Mutating a nanobody against a Solidesulfovibrio NadR/Ttd14 protein

The target is a NadR/Ttd14 AAA domain-containing protein from Solidesulfovibrio: MTADELQEAIWRVDGIRVVIFTDAVTPLPFNEAWSDAFPGDRTVAEYRQARLRQLTDAGIGYAILDGTFEAPSNRIVLQALRASYKQNGAFG

The starting nanobody, numbered sequentially along its chain: QVQLQESGGGLVQPGGSLRLSCAASGDFFSVVIVGWYRQSPGKQRELVATIILYGITFHVYSVKGRFTISRENAKNAWYLQMNSLKPEDTGVYYCHARDRRFRSSWGQGTQVTVSS

Predicted starting complex, target first:
């Protein structure tokens, strides 16, 4: 799975825009059984630990973007982050 | 959508410098993410550096401290400043952009050759 494919899978399942900084030489894991969006009342920090840890463990850099194309605070909840895309017409 | 044209490549001695330009035509201000990639003969294309708008930058370890990506709105362009060039930096350098809808655009590439 390429970085492009993983970025789109994350967007489709979680509704979060993640940009992955990789040379695309190493296949990224895709076989995660993500059936549901990560809960909207959980923080960005919790989301990083629960679903993006494989990138960190592989030494792969990434950024999460909000609807203004800035890094969100780790303290905000995903509901607010998801709303930012709609409010700004971003990534839709 | 945006169209990209790279320039500024050439032949340079080890230790030298080059500045690559990525000029945009079309909807420059819709672009959110720009990356520079390079491809050496017989190898896969690899990421070199990324800029997200004006703030977030990323440089791969092999170029960190030597290369700097930047954006210049007045010229509808992005740049890759390459200092302390090494023979292993030789390759075709491509500019890649993603817009507000996450649509991808690639430039044609510019050759960089670092050789004595």
């Amino acid at each position: 799975m390429t970085a492009d494919e993983l970025q789109e899978a994350i967007w489709r399942v979680d509704g979060i825009r993640v940009v992955i900084f990789t040379d695309a030489v190493t296949p990224l894991p895709f076989n995660e059984a993500w059936s549901d969006a990560f809960p909207g009342d959980r923080t960005v920090a919790e989301y990083r630990q629960a679903r993006l840890r494989q990138l960190t463990d592989a030494g792969i850099g990434y950024a999460i973007l909000d609807g203004t194309f800035e890094a969100p605070s780790n303290r905000i909840v995903l509901q607010a982050l998801r709303a930012s895309y709609k409010q700004n017409g971003a990534f839709g | 959508q945006v169209q990209l044209q790279e320039s500024g490549g050439g032949l340079v001695q080890p230790g030298g410098s080059l500045r690559l330009s990525c000029a945009a035509s079309g909807d420059f201000f819709s672009v959110v993410i720009v990356g520079w990639y390079r491809q050496s003969p017989g190898k896969q294309r690899e990421l070199v550096a990324t800029i997200i708008l004006y703030g977030i930058t990323f440089h791969v370890y092999s170029v960190k401290g030597r290369f700097t990506i930047s954006r210049e709105n007045a010229k509808n362009a992005w740049y890759l400043q390459m200092n302390s060039l090494k023979p292993e930096d030789t390759g075709v350098y491509y500019c890649h952009a993603r817009d507000r809808r996450f649509r991808s655009s690639w430039g044609q590439g510019t050759q960089v050759t670092v050789s004595s």

None of these binders has been made or tested, so all structures and binding effects are predictions.

Q: Does the variant with T50W and I52V show enhanced affinity over the starting design?

A: No, predicted affinity is comparable, and the starting design stays. In the binder's CDR2, W50 rests against target F21 as threonine does, while the shorter V52 keeps target L65 but loses F21. The larger ring may offset that loss, though this round cannot separate the mutations.

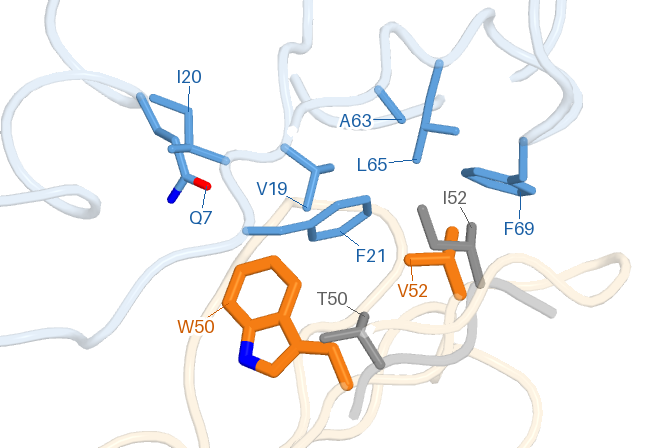
T50W and I52V near target F21 and L65, with old side chains gray, new ones orange and target residues blue. Each close-up shows one of several predicted models, with close polar atoms joined by dashes; only those that persist from model to model count as bonds in the text.

Q: Please excuse the basic question, but what does R101L do to affinity for the target?

A: It leaves predicted affinity about the same and is not kept. This CDR3 arginine only grazes target F91, and leucine merely brushes G89, F91 and G92, suggesting a peripheral position.

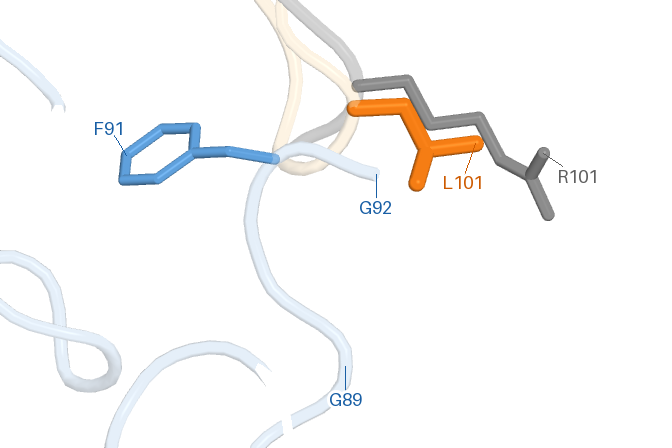
R101L beside target G89, F91 and G92.

Q: Would F102L hurt how this binder sticks to the target?

A: Yes, it's predicted to hurt badly. In CDR3, F102 lies against target Q7, R17 and F91. With leucine, the binder cannot be placed reliably. Hydrophobicity alone may not replace a broad, flat ring.

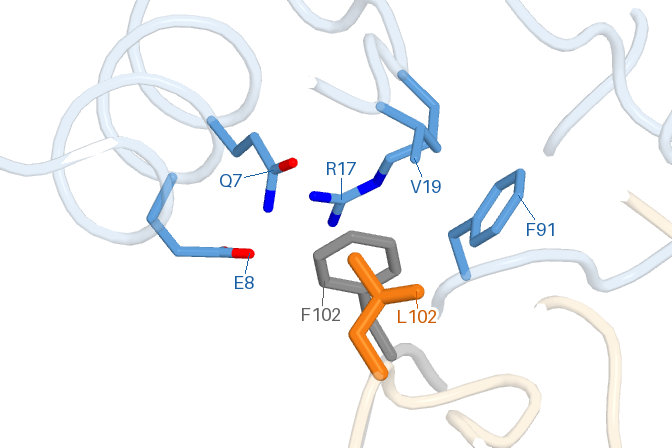
F102L among target Q7, R17 and F91.

Q: Tell me plainly whether F102S helps or harms binding.

A: It harms predicted binding. Serine hydrogen-bonds to target R17, and binder R98 gains a salt bridge with target E8, but these apparently cannot repay the ring's lost packing.

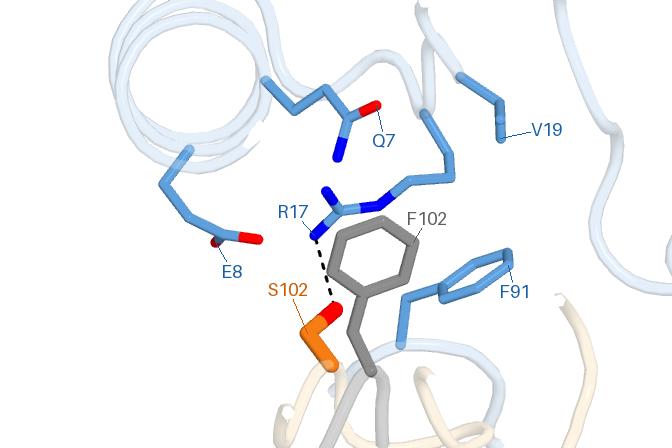
F102S near target E8, R17 and F91.

Q: Does the F102D variant show enhanced affinity over the running best?

A: No, predicted affinity is diminished, so F102 stays. Aspartate could in principle pair with target R17, but no dependable binding arrangement emerges. A small charged group probably substitutes poorly for the ring.

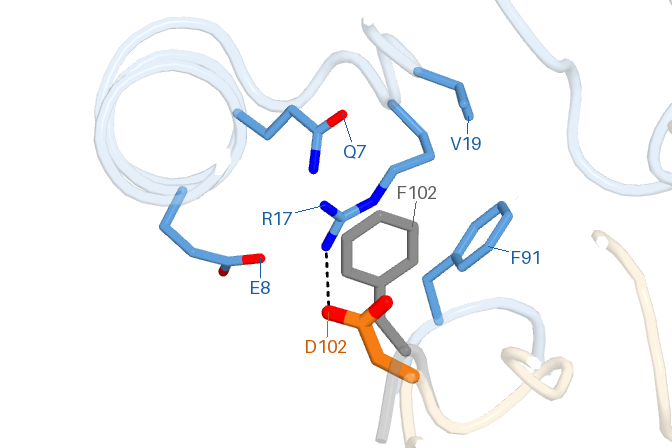
F102D near target Q7, R17 and F91.

Q: What does G55S do to affinity?

A: It raises predicted affinity, giving a new running best. Neither residue at this CDR2 position touches the target consistently, so contacts do not explain the gain. Serine may restrain the loop more than glycine.

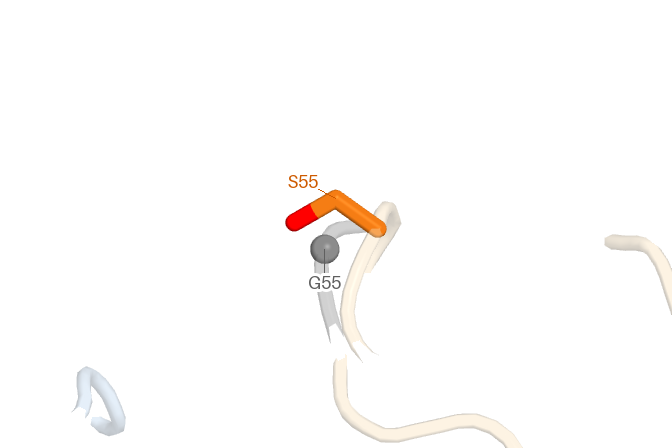
G55S, with no target residue close enough to draw.

Q: Would F58Y hurt the binder's hold on the target?

A: Yes, it's predicted to hurt greatly, and it is set aside. F58 in CDR2 meets target F21, ring against ring. Tyrosine adds only a hydroxyl, yet the binder's placement becomes uncertain, leaving the cause unclear.

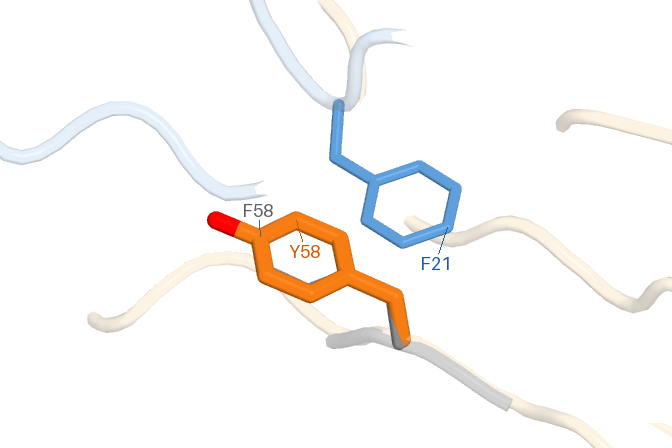
F58Y beside target F21.

Q: Plainly, does T57G help or harm binding?

A: It harms predicted binding severely and is dropped. Neither residue holds a target contact, but the surrounding CDR2 contacts shift. Binder Y54 reaches target L65 and E70, and binder S55 hydrogen-bonds to the backbone of target T68. Meanwhile, binder L53 and F58 lose target F69 and F21, respectively. Glycine may loosen the segment that positions them.

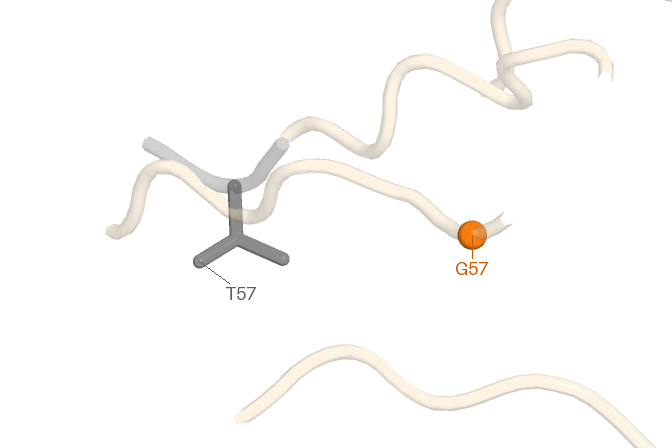
T57G, with the old binder laid onto the new pose and no target residue close enough to draw.

Q: Does the variant with Y54R and F58Y show enhanced affinity over the running best?

A: Yes, predicted affinity is enhanced, and both mutations join G55S. Binder Y58 keeps the contact with target F21, while position 54 in CDR2 has no lasting contact before or after. Since F58Y alone fares badly on the same background, Y54R appears to make the difference, although the contacts do not show how and Y54R is not tried alone.

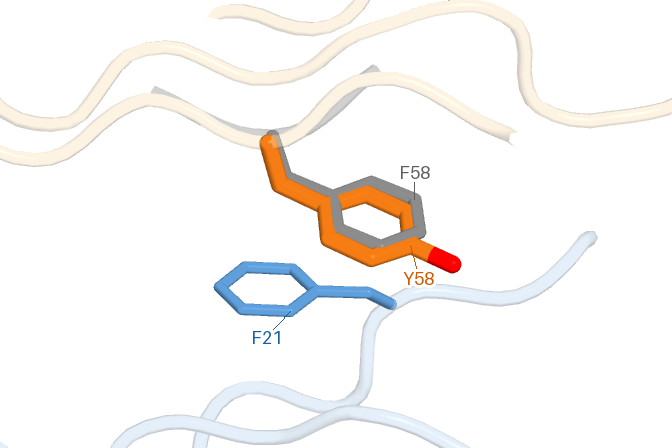
F58Y next to target F21.

Q: Forgive another basic question, but what does L53G do to affinity?

A: It raises predicted affinity and enters the running best. Removing this CDR2 side chain gives up contact with target F69, while neighbouring binder I52 gains target V19. Glycine may let the loop settle so that I52 fits the hydrophobic surface better.

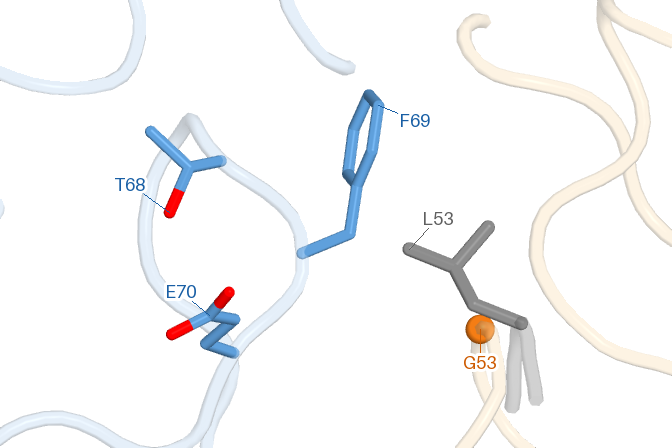
L53G near target T68, F69 and E70.

Q: Would F102L hurt binding on this updated background?

A: Yes, a large loss is predicted. Binder F102 now contacts target V19 as well as Q7, R17 and F91. Leucine retains R17 and F91 but loses Q7 and V19, apparently too small to span the site.

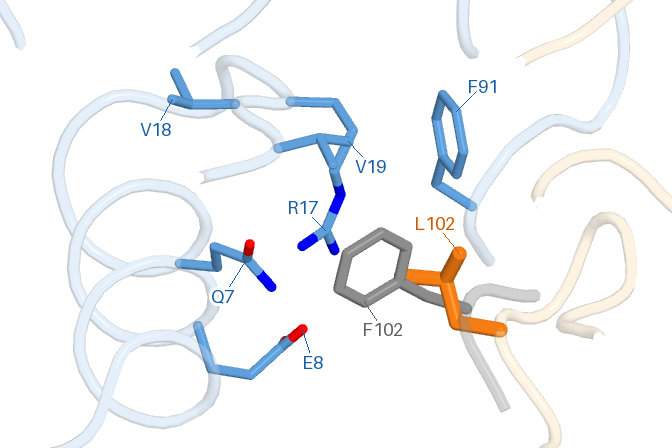
F102L among target Q7, R17, V19 and F91.

Q: Tell me plainly whether I56L together with F102L helps or harms.

A: The pair greatly harms predicted binding and is discarded. L102 again reaches only target R17 and F91. In CDR2, I56 rests on target E70, whereas L56 just skims A63 and L65. Framework L47 also loses target T22. F102L is very costly alone, so the effect of I56L is unclear.

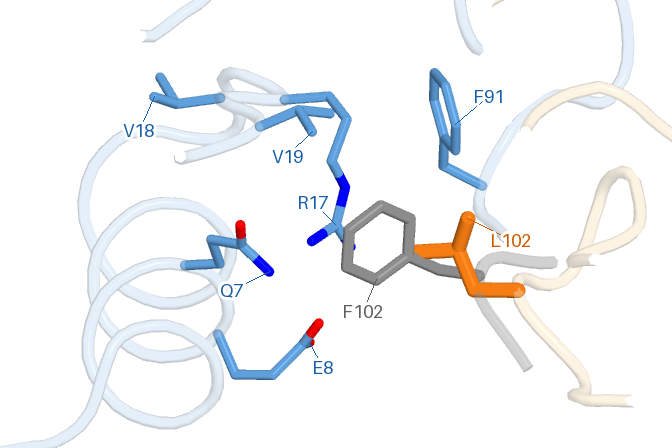
F102L near target Q7, R17, V19 and F91.

Q: Does the I33K variant show enhanced affinity over the running best?

A: No, predicted affinity is sharply diminished, and I33 stays. In CDR1, lysine keeps isoleucine's contact with target V19 and adds a hydrogen bond to the I20 backbone and a salt bridge with D23. Binder V32 gains target F91, while binder I56 loses target E70. Stripping water from a charge beside this hydrophobic patch may cost more than the new bonds return.

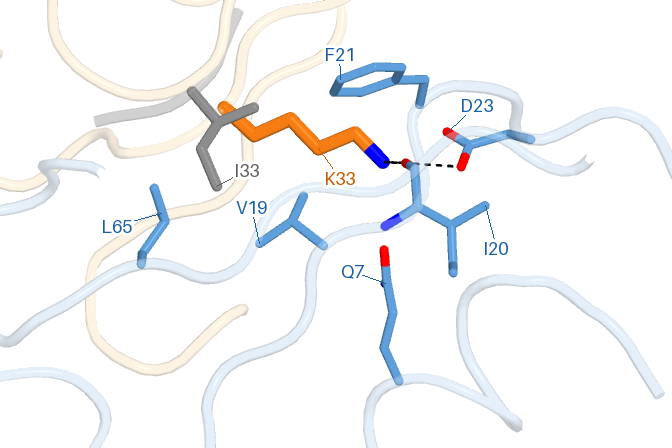
I33K beside target V19, I20 and D23.

Q: What does F102H do to affinity for the target?

A: It reduces predicted affinity greatly, so F102 remains. Histidine lies against target E8 and R17 and hydrogen-bonds to both, but gives up Q7, V19 and F91. Framework Y37 gains contact with target D23. The smaller, polar ring seems to trade away the hydrophobic contacts that matter here.

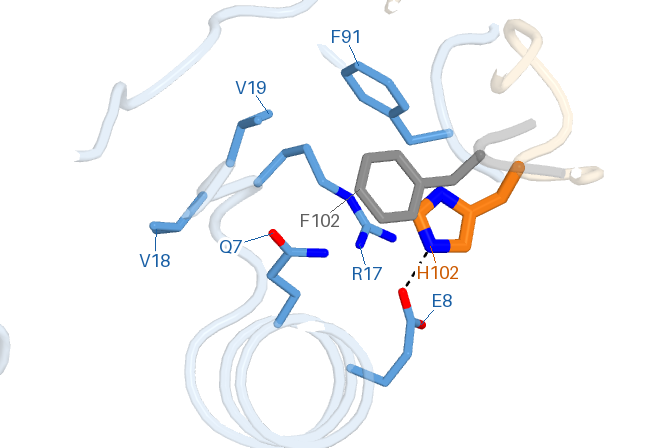
F102H among target E8, R17, V19 and F91.

Q: Would I56H with R98S hurt how this binder sticks?

A: Yes, they're predicted to hurt badly, and neither is kept. H56 loses isoleucine's contact with target E70, and S98 in CDR3 loses arginine's salt bridge with target D4. Serine has neither the reach nor the charge for that pairing, but either mutation could drive the decline.

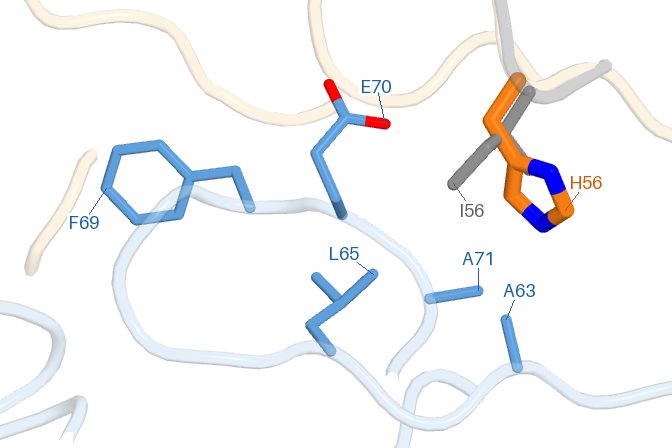
I56H near target L65, F69 and E70.

Q: Put plainly, do I52Q and R101E together help or harm?

A: They harm predicted binding severely and are dropped. Binder Q52 keeps target L65 but trades V19 and F21 for contact with E70 and a hydrogen bond to the F69 backbone. Binder E101 loses arginine's faint touch on target F91. Elsewhere, binder L47, I56 and Y58 lose target T22, E70 and F21, respectively, while binder I33 gains F21 and framework R45 forms a salt bridge with target D23. A polar residue at 52 may unsettle the hydrophobic fit, though the charge reversal at 101 could contribute.

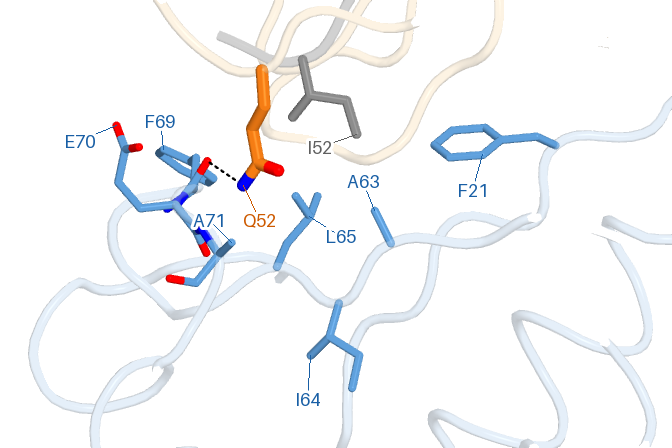
I52Q near target F21, L65, F69 and E70.

Q: Does I52V alone show enhanced affinity over the running best?

A: No, predicted affinity is diminished, and I52 stays. Valine keeps target F21 and L65 but loses V19, and binder I56 loses target E70. Isoleucine's extra carbon seems useful here. The earlier round in which valine is tolerated includes T50W and has no contact between I52 and V19 to lose.

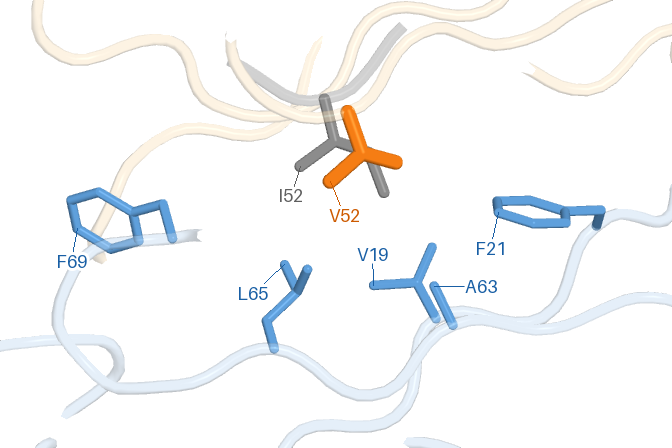
I52V beside target V19, F21 and L65.

The best design overall carries L53G, Y54R, G55S and F58Y, all in CDR2. It is predicted to bind far better than the start, with a confidently modelled interface.

Its sequence is: QVQLQESGGGLVQPGGSLRLSCAASGDFFSVVIVGWYRQSPGKQRELVATIIGRSITYHVYSVKGRFTISRENAKNAWYLQMNSLKPEDTGVYYCHARDRRFRSSWGQGTQVTVSS

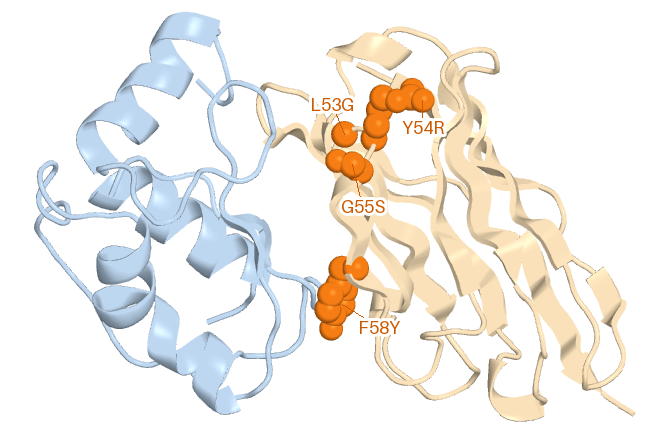
The whole final complex, with the target pale blue, the binder pale orange and side chains that differ from the start as orange spheres.

Against this target, the predictions favor hydrophobic coverage of V19, F21, L65, F69 and F91. The clearest preference is phenylalanine at binder position 102, where leucine, histidine, serine and aspartate all fall short. Isoleucine is favored at binder positions 33 and 52, both meeting target V19. Binder L47, T50, I52 and Y58 gather around target F21, with Y58 favored only alongside R54. The predictions also favor G53, S55 and T57 in the binder, perhaps for loop shape.

The best model also keeps binder R98 paired with target D4, I56 against target E70, V32 and R100 against target F69, and hydrogen bonds from R100 to the target backbone at N88 and F91, though no round isolates their value. The predictions argue against glycine at binder position 57 and against exchanging the hydrophobic side chains at 33, 52 or 102 for smaller or polar ones, even when new hydrogen bonds or salt bridges appear.